# Tuning an antibody Fv against a VapC family toxin

The target is a type II toxin-antitoxin system VapC family toxin from Verrucomicrobiales, or possibly one domain of it.

Target sequence: MKLLFDTQAFLWWCLVAPQMTPAALAALDEAEQVFLSPVTLWEIGLKGSGRGFDFDLPKDWETVLPAHAERYQISWLAISPRHCRLIQDLPFHHRDPFDRMLIAQALEGGLSVIGSDEQFEKYGVERIW

Starting Fv, numbered sequentially along each chain: VH: EVQLVESGGGLVQPGGSLRLSCAASGFTLDFLKIHWVRQAPGKGLEWIGEIGTNSERINVHEKFKDRFTISVDKAKNSAYLQMNSLRAEDTAVYYCTRLAPGKNDGNPEHVWGQGTLVTVSS VL: DIQLTQSPSSLSASVGDRVTITCRASESLDFAFDDLLQWYQQKPGKAPKLLIYAADTLHSGVPSRFSGSGSGTDFTLTISSLQPEDFATYYCQQSGEGITFGQGTKLEIK

In silico complex, binder last:
């Protein structure tokens, strides 16, 4: 099984947060490959600009989080022109462009998503949580 | 089981100081913001300020910044509001709270404390 | 500061009525494709309770007769059929830049 993190799940996994479910942790442990999208870091950077969201990361998160992912052999999943094209064809269950890109990447690669957002399933993406 | 509990309120004379505590239980003060909000008797809600538990960034509203400071002690899993040069108009119930979570994040971490009353009276 | 103006400041209504309360922000609350506006209910002597977040998302455990709508600067809380327990004060709150609360709307039994 090949997995793709959503942003919240990646943050909770890095922080060993109690919000990570046993099912998500088991899937990560058993996965053939686990992917992280650059879109996740873009979302973290945007939301960390101090606007209205509940997370508060250390000042050097741009070094700490990628290094942690690399230590656990999590692979980057680059954004391709095909991913961008797939977004055009997605139904509008989400307004959030970060989630829509993750969905496109998951559909194109046949990936299951580790994440708590039930709406991913509306696109035919397998979700583990 | 997620809770915030305020304490340290009471009667104080004008010009005095008071330190309020906000103890978290059922979760850790890590990677989140804690806010202080007050409500004078019969009045609306008024934001005082916030602290980021990891960035250590403190934002206190201009109205209070010369008299009030906010801190966090992660070892005690607590946040604090230090109030100095208190005035009668500072009489209020003081709450600590978390900012509401983002849409569909799967973790309903919204919580307000019960409040602690501060009365500033001669 | 982003200012929030609620309307009306108070109203009287009967059980079963449909009620709307509006909140207008001095600046757009749209950020990262969320509208950063919440609605709270507060009863005397109690802490506020979250009803709606992100303008239109019902908080867990809140009855479905409550709904939120709007975007940008104009937002509405609707109670489709008032119940006796709904008589309270309602606040909107923004989290776009700092935290600001509306002045409150007191909903009283007629």
């Amino acid at each position: 099984m090949k997995l793709l993190f959503d942003t919240q799940a990646f943050l909770w996994w890095c922080l060993v947060a109690p919000q990570m479910t046993p099912a998500a942790l088991a899937a990560l442990d058993e996965a053939e490959q686990v992917f992280l999208s650059p879109v996740t870091l873009w979302e973290i950077g945007l939301k960390g600009s101090g606007r209205g969201f509940d997370f508060d990361l250390p000042k050097d998160w741009e070094t700490v989080l990628p290094a942690h992912a690399e230590r656990y052999q999590i692979s980057w999943l680059a954004i391709s022109p095909r991913h961008c094209r797939l977004i055009q064809d997605l139904p509008f269950h989400h307004r959030d462009p970060f989630d829509r890109m993750l969905i496109a990447q998951a559909l194109e690669g046949g990936l299951s998503v580790i994440g708590s957002d039930e709406q991913f399933e509306k696109y035919g993406v397998e979700r583990i949580w | 089981e997620v809770q915030l509990v305020e304490s340290g309120g009471g009667l104080v004379q004008p010009g005095g100081s008071l330190r309020l505590s906000c103890a978290a239980s059922g979760f850790t003060l890590d990677f989140l913001k804690i806010h202080w909000v007050r409500q004078a008797p019969g009045k609306g809600l008024e934001w005082i300020g916030e602290i980021g538990t990891n960035s250590e960034r403190i934002n206190v509203h201009e109205k209070f910044k010369d008299r009030f400071t906010i801190s966090v002690d992660k070892a005690k899993n607590s946040a604090y509001l230090q109030m100095n040069s208190l005035r009668a108009e500072d009489t209020a119930v003081y709450y600590c709270t978390r900012l509401a979570p983002g849409k569909n994040d799967g973790n309903p971490e919204h919580v307000w404390g019960q409040g602690t009353l501060v009365t500033v009276s001669s | 500061d982003i200012q929030l103006t609620q309307s009306p400041s108070s109203l009287s209504a009967s059980v079963g009525d449909r009620v709307t309360i509006t909140c207008r922000a001095s600046e757009s609350l749209d950020f990262a494709f969320d509208d950063l506006l919440q609605w709270y209910q507060q009863k005397p002597g109690k802490a506020p309770k979250l009803l709606i977040y992100a303008a239109d998302t019902l908080h867990s455990g809140v009855p479905s007769r409550f709904s939120g709508s709007g975007s940008g600067t104009d937002f509405t809380l609707t109670i489709s059929s008032l119940q006796p327990e709904d008589f309270a004060t309602y606040y909107c709150q923004q989290s776009g830049e700092g935290i600001t609360f509306g002045q409150g709307t007191k909903l009283e039994i007629k």

All structures and binding outcomes here come from computation, not measurement.

## Round 1: heavy-chain Leu29Ile

Heavy-chain Leu29Ile, in CDR-H1, is probably a neutral change for predicted binding. Neither leucine nor isoleucine keeps a steady contact with the target, so exchanging these similar hydrophobic residues gives the interface little to respond to. The starting design remains the parent.

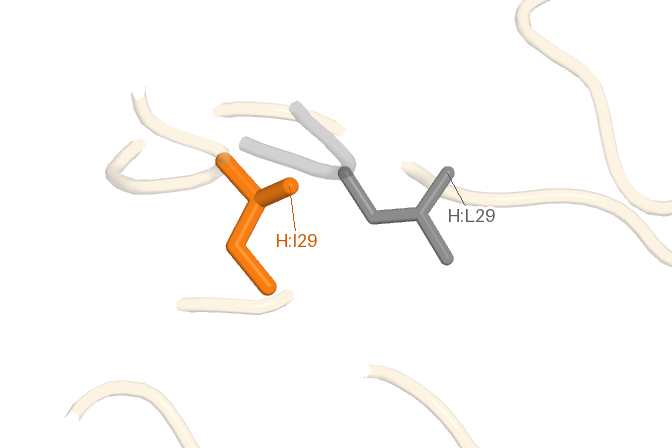
Heavy-chain Leu29Ile, with the old side chain gray and the new one orange; target residues, blue in these close-ups, are too distant to appear here. The close-ups each come from a single predicted structure, whose polar contacts are dashed; only those that persist from model to model count as bonds in the text.

## Round 2: heavy-chain Phe31Arg and Asn107Tyr

Together, heavy-chain Phe31Arg and Asn107Tyr are predicted to make binding weaker. In CDR-H1, Phe31 rests against target Leu15, Leu57 and Pro58. Arginine keeps the Leu15 contact and a backbone hydrogen bond to target Asp56, but loses the other packing. In CDR-H3, residue 107 trades target Gln19 for Asp54. A charged side chain plausibly suits the hydrophobic patch less well than a ring, though either mutation could be responsible. Both are dropped.

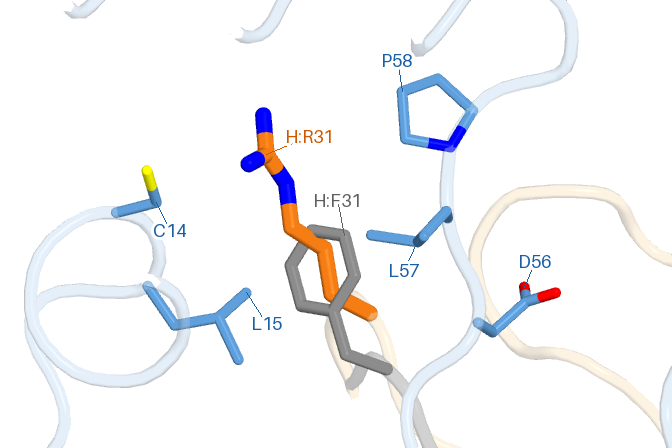
Heavy-chain Phe31Arg with target Cys14, Leu15, Asp56, Leu57 and Pro58.

## Round 3: heavy-chain Gly106Ser and light-chain Gly98Glu

Heavy-chain Gly106Ser with light-chain Gly98Glu may render the binder more potent than the parent, according to the prediction. In CDR-H3, Gly106 only grazes target Ser116, while serine lies lightly against target Gln8 and Trp12. In CDR-L3, glutamate brings a previously unengaged position to the edge of target Arg51, a complementary charge. Heavy-chain Asn54 also gains packing on target Asp56. These modest contacts do not single out a cause. Both mutations enter the parent.

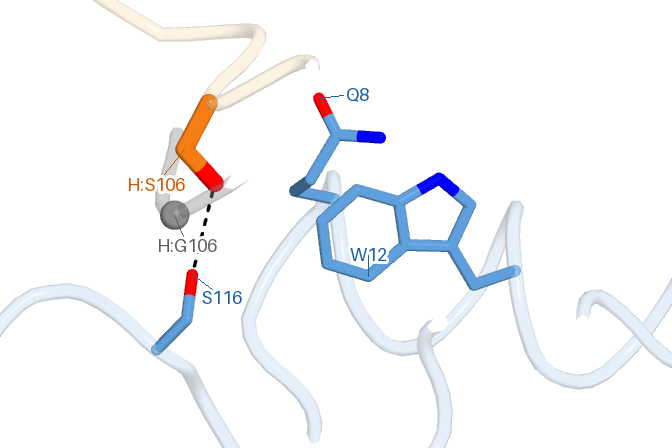
Heavy-chain Gly106Ser with target Gln8, Trp12 and Ser116.

## Round 4: light-chain Asp34Glu

The change is light-chain Asp34Glu, in CDR-L1, and the computed verdict is stabilizing for binding. Both acids form a salt bridge with Lys47, on a target helix. Glutamate's extra methylene may let the charges meet more comfortably, but the contacts themselves show no difference. Glu34 is carried forward.

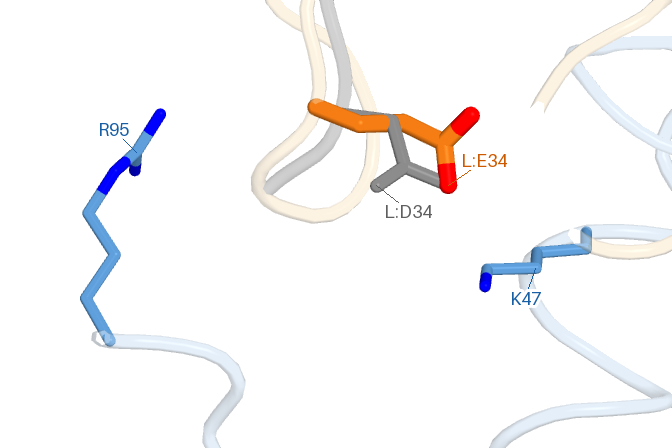
Light-chain Asp34Glu with target Lys47 and Arg95.

## Round 5: light-chain Gly96Asn and Glu97Thr

The variant with light-chain Gly96Asn and Glu97Thr is expected to bind about as well as the parent. Gly96 uses its backbone to hydrogen-bond to target Arg51, which Glu97 just brushes. Neither replacement holds a steady contact, suggesting that these CDR-L3 interactions are dispensable. The parent is unchanged.

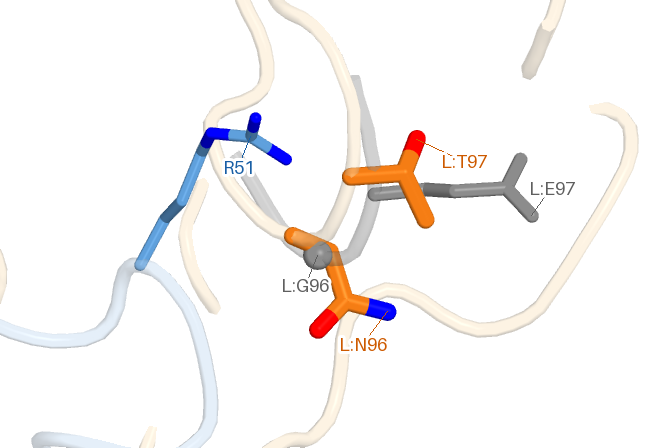
Light-chain Gly96Asn and Glu97Thr with target Arg51.

## Round 6: heavy-chain Asn54Arg

Heavy-chain Asn54Arg, in CDR-H2, is probably neutral for modelled binding. Arginine preserves the packing and backbone hydrogen bond with target Asp56 and also reaches target Pro58, while light-chain Phe33 gains a backbone hydrogen bond to target Arg95. No salt bridge forms with Asp56. A bond made through the backbone can survive a side-chain swap, which may explain the tolerance. Asn54 stays.

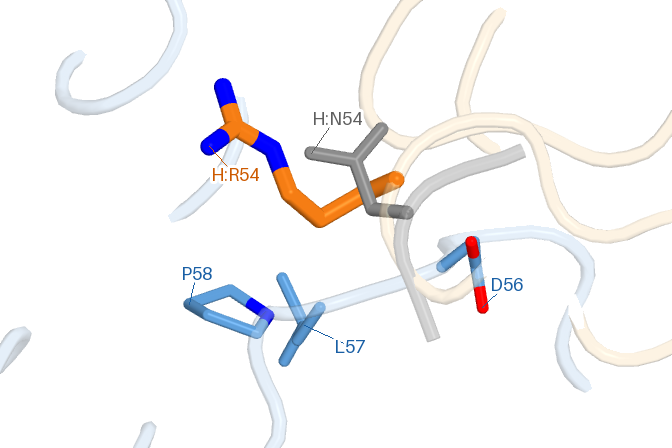
Heavy-chain Asn54Arg with target Asp56, Leu57 and Pro58.

## Round 7: heavy-chain Leu32Asn and light-chain Ala32Tyr

Heavy-chain Leu32Asn and light-chain Ala32Tyr are predicted to weaken binding. The heavy-chain position skims target Asp54 and Asp56 either way. Light-chain Ala32 fits against target Leu46 and Lys47, whereas tyrosine retains only Leu46. Despite some new packing elsewhere, heavy-chain Asp105 and Ser106 lose hydrogen bonds to target Gln8 and Asp54, respectively. The bulky ring may shift the Fv, although the pair cannot be separated. Neither is kept.

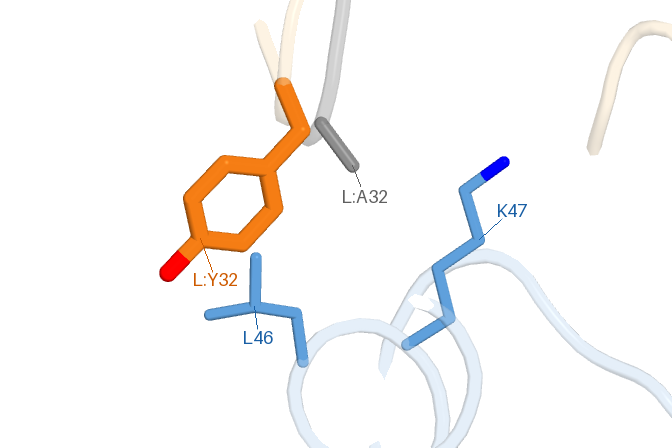
Light-chain Ala32Tyr with target Leu46 and Lys47.

## Round 8: heavy-chain Phe31Tyr

Heavy-chain Phe31Tyr may leave the binder about as potent as the parent in the prediction. Tyrosine reproduces the packing on target Leu15 and Pro58 and the backbone bond to target Asp56, although heavy-chain Asn54 stops packing on that aspartate. The ring appears to do the work, with the hydroxyl finding no partner on the target. The parent keeps Phe31.

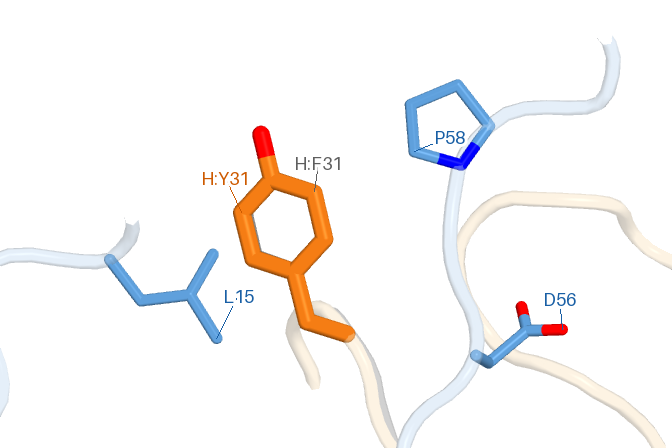
Heavy-chain Phe31Tyr with target Leu15, Asp56 and Pro58.

## Round 9: heavy-chain Phe31Tyr, Leu32Phe and Asp105Glu

This variant combines heavy-chain Phe31Tyr, Leu32Phe and Asp105Glu, and is computed to be destabilizing for binding. Tyr31 exchanges target Pro58 for Leu57, and Phe32 gains packing on target Phe55. In CDR-H3, Glu105 loses the backbone bond to target Gln8 yet remains near the like charge of target Asp54. Neighboring Ser106 lets go of target Asp54 and Phe55. Since Phe31Tyr alone is about neutral, suspicion falls on the other mutations or the combination. The set is discarded.

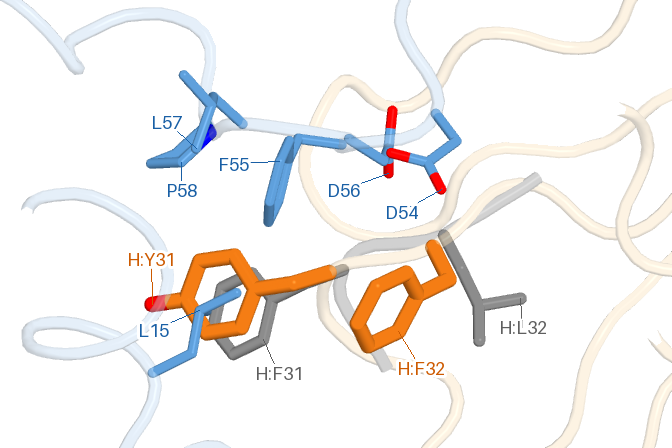
Heavy-chain Phe31Tyr and Leu32Phe with target Leu15 and the loop from Asp54 to Pro58.

## Round 10: heavy-chain Phe31His and Pro108Arg, light-chain Phe31Ala

With heavy-chain Phe31His and Pro108Arg plus light-chain Phe31Ala, the Fv is expected to bind far less tightly than the parent. His31 adds a hydrogen bond to the backbone of target Asp56 but leaves target Pro58. Arg108 only grazes target Gln19, where proline packs. Light-chain Ala31 keeps target Arg51 but no longer reaches Leu46, and heavy-chain Ser106 again loses target Asp54 and Phe55. Thinner packing at several sites plausibly adds up to the large decline. None of the mutations is retained.

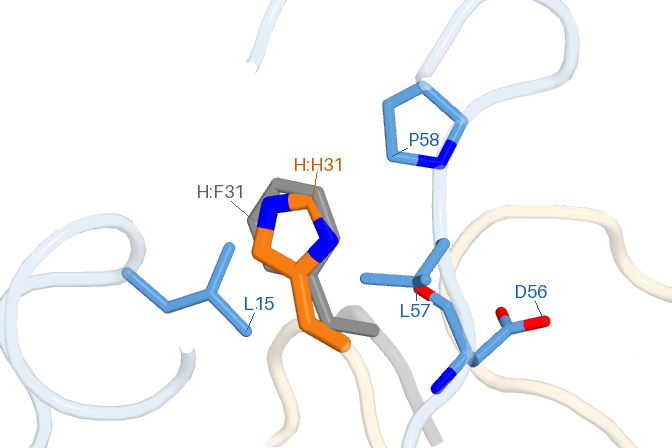
Heavy-chain Phe31His with target Leu15, Asp56, Leu57 and Pro58.

## Round 11: light-chain Ser95Leu

Light-chain Ser95Leu, in CDR-L3, probably gives a worse binder, going by the prediction. Like serine, leucine makes only glancing contact with target Arg51 and Gly52. Farther off, heavy-chain Asn54 loses packing on target Asp56, and heavy-chain Asp105 loses its bond to target Gln8. The extra bulk may disturb neighboring loops without adding useful packing. Ser95 stays.

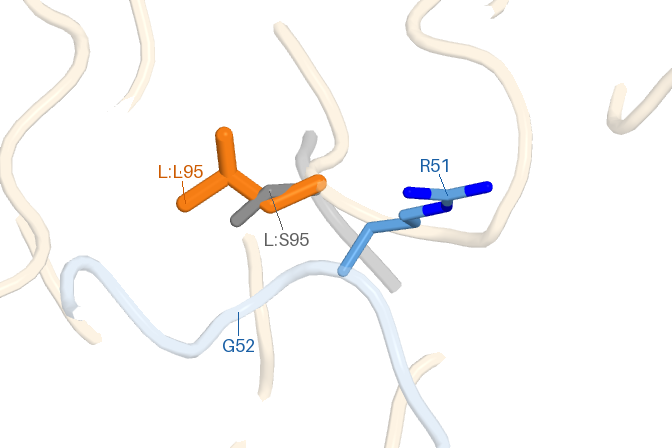
Light-chain Ser95Leu with target Arg51 and Gly52.

## Round 12: heavy-chain Phe31Tyr, Lys33Arg and Pro101Gly

Heavy-chain Phe31Tyr, Lys33Arg and Pro101Gly are predicted to make binding stronger. Tyr31 covers target Leu15, Leu57 and Pro58. In CDR-H1, Lys33 hydrogen-bonds to the backbone of target Phe53, whereas arginine packs against target Asp56 and forms a salt bridge with it. In CDR-H3, Gly101 gives up proline's close packing on target Gly52, Phe53 and Asp54, but adjacent Gly102 gains a backbone bond to Gly52.

Heavy-chain Glu50 also pairs with target Arg51, while light-chain Asp30 loses its salt bridge to target Arg95 and light-chain Phe31 leaves target Leu46. Better charge pairing and a more flexible CDR-H3 are plausible explanations, but neither is tested alone. All three mutations join the parent.

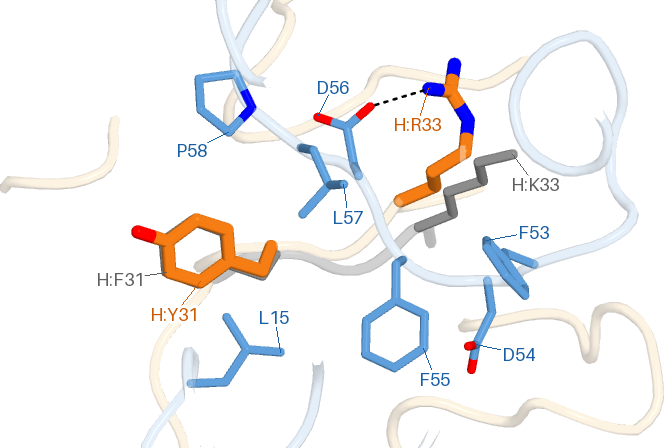
Heavy-chain Phe31Tyr and Lys33Arg with target Leu15 and the loop from Phe53 to Pro58.

## Round 13: heavy-chain Asn104Lys

Heavy-chain Asn104Lys, in CDR-H3, may render the binder more potent than the parent, as modelled. Asparagine only skirts target Gln8, Glu43 and Lys47. Lysine packs on Gln8 and Glu43 and forms salt bridges with target Glu43, Asp96 and Asp99. A long, positive side chain suits this acidic cluster, apparently enough to outweigh repulsion from nearby Lys47.

Heavy-chain Arg33 also gains packing on target Gly50 and hydrogen bonds to the backbone of target Gly48 and Asp54, although the new bonds from heavy-chain Glu50 and Gly102 disappear. Lys104 is carried forward.

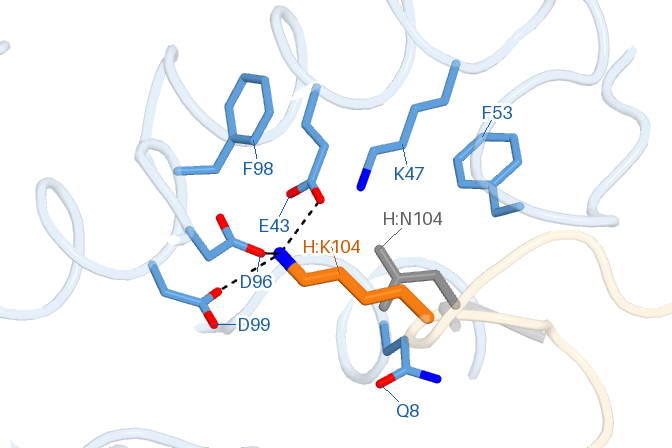
Heavy-chain Asn104Lys with target Gln8, Glu43, Lys47, Phe53, Asp96, Phe98 and Asp99.

## Round 14: heavy-chain Arg98Gly and Asp105Asn

The changes are heavy-chain Arg98Gly and Asp105Asn, both in CDR-H3, and the predicted effect on binding is destabilizing. Glycine removes the salt bridge from Arg98 to target Asp54. Asn105 relieves a like-charge approach to Asp54 and keeps the bond to target Gln8, but loses a hydrogen bond to Asp54's backbone. Heavy-chain Arg33 also sheds its newest contacts. The lost salt bridge is a likely cost, though it is not isolated. The parent stands.

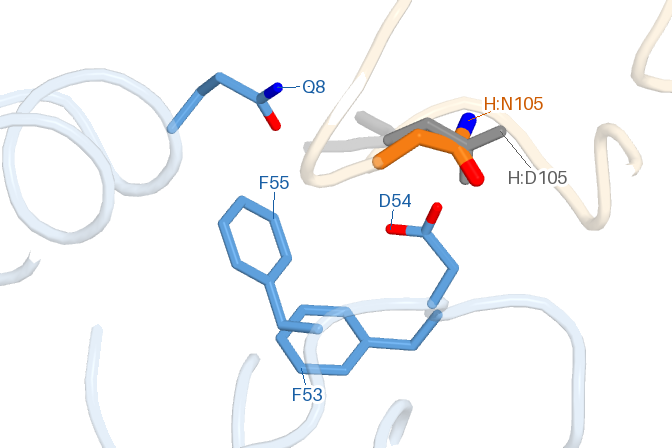
Heavy-chain Asp105Asn with target Gln8, Phe53, Asp54 and Phe55.

## Round 15: light-chain Phe31Val

The light-chain Phe31Val variant is expected to bind less tightly than the parent. In CDR-L1, phenylalanine spans target Leu46 and Arg51, while valine reaches only Arg51, just as alanine does in round 10. Backbone hydrogen bonds elsewhere are both gained and lost. The position seems to need a side chain large enough to cover Leu46, so Phe31 stays.

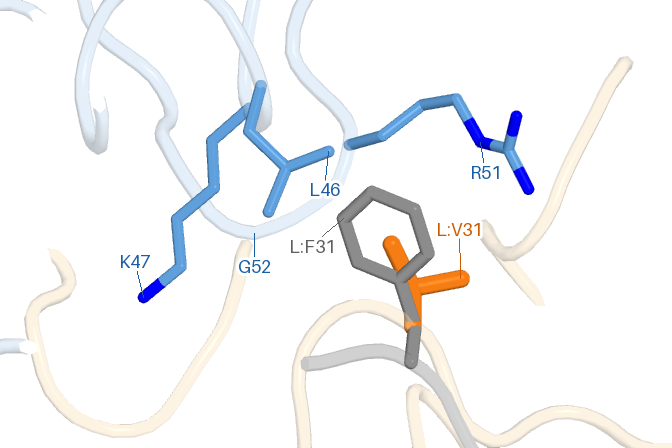
Light-chain Phe31Val with target Leu46, Lys47, Arg51 and Gly52.

## Round 16: light-chain Leu36Gln

Light-chain Leu36Gln, in CDR-L1, probably makes a poorer binder by this computation. Leucine packs on target Arg51 and Gly52, whereas glutamine only brushes Gly52. Light-chain Phe31 and Ala32 gain contact with target Lys47, but heavy-chain Arg33 loses its hold on target Gly48, Gly50 and Asp54. A nonpolar side chain appears to support this target loop better than an amide. Leu36 is retained.

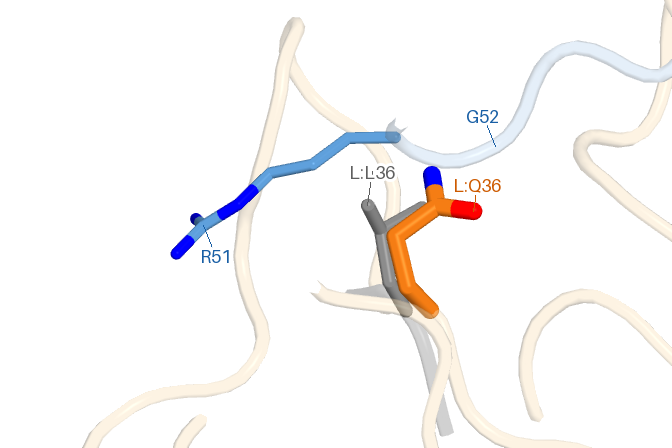
Light-chain Leu36Gln with target Arg51 and Gly52.

## Round 17: heavy-chain Lys103Arg and Asn107Glu

Heavy-chain Lys103Arg and Asn107Glu, in CDR-H3, are predicted to make binding much weaker. Lys103 lies lightly near target Gln8 and Gly52, whereas arginine presses against target Lys47, bringing positive charges together. Glu107 loses asparagine's faint contacts with target Gln19 and Asp54, and heavy-chain Arg33 again loses Gly48, Gly50 and Asp54 on the target. Repulsion at Lys47, and perhaps between Glu107 and Asp54, could explain the large drop. Both mutations are dropped.

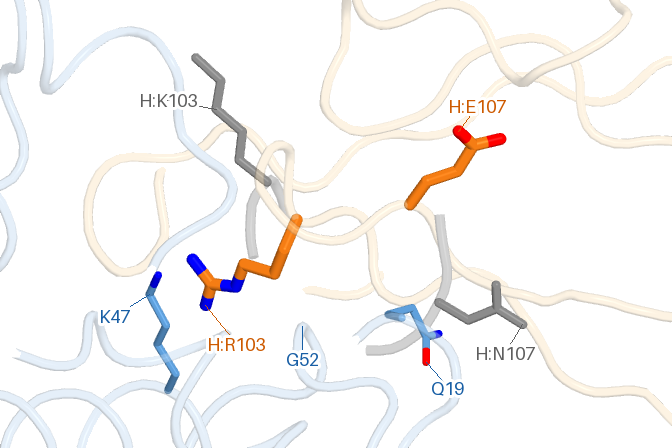
Heavy-chain Lys103Arg and Asn107Glu with target Gln19, Lys47 and Gly52.

## The best design and what the target wants

The best design is the parent established in round 13. It carries heavy-chain Phe31Tyr, Lys33Arg, Pro101Gly, Asn104Lys and Gly106Ser, with light-chain Asp34Glu and Gly98Glu. It is predicted to bind far better than the starting Fv, and its interface is modelled with confidence.

Final sequence: VH: EVQLVESGGGLVQPGGSLRLSCAASGFTLDYLRIHWVRQAPGKGLEWIGEIGTNSERINVHEKFKDRFTISVDKAKNSAYLQMNSLRAEDTAVYYCTRLAGGKKDSNPEHVWGQGTLVTVSS VL: DIQLTQSPSSLSASVGDRVTITCRASESLDFAFEDLLQWYQQKPGKAPKLLIYAADTLHSGVPSRFSGSGSGTDFTLTISSLQPEDFATYYCQQSGEEITFGQGTKLEIK

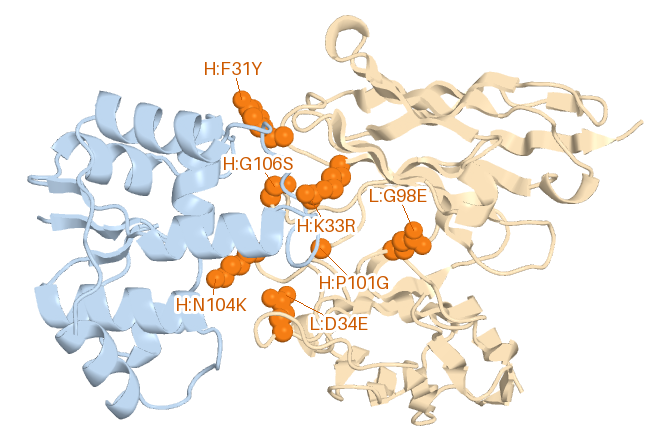
The final complex, with the target pale blue, the binder pale orange and the side chains that differ from the start shown as orange spheres.

The predictions favor matching the target's charges. Lysine at heavy-chain 104 serves the cluster of target Glu43, Asp96 and Asp99, and has the support of a single-mutation comparison. Arginines at heavy-chain 33 and 98 pair with target Asp56 and Asp54, though their evidence comes from combined mutations. On the light chain, glutamate is preferred to aspartate at 34, and Asp30 and Asp35 meet target Arg95.

They also favor well-fitted nonpolar packing: phenylalanine or tyrosine at heavy-chain 31 for target Leu15 and Pro58, phenylalanine at light-chain 31 for target Leu46 and Arg51, and leucine at light-chain 36 for target Arg51 and Gly52. Hydrogen bonds from heavy-chain residues 53 to 55, Asp105 and Ser106 help hold the target loop around Asp54 and Asp56.

The predictions argue against shrinking light-chain Phe31, making light-chain Leu36 polar, or putting a bulky residue at light-chain 95. Less certainly, since these changes come with others, they discourage a large ring at light-chain 32, removal of heavy-chain Arg98, and an arginine at heavy-chain 103 crowding target Lys47.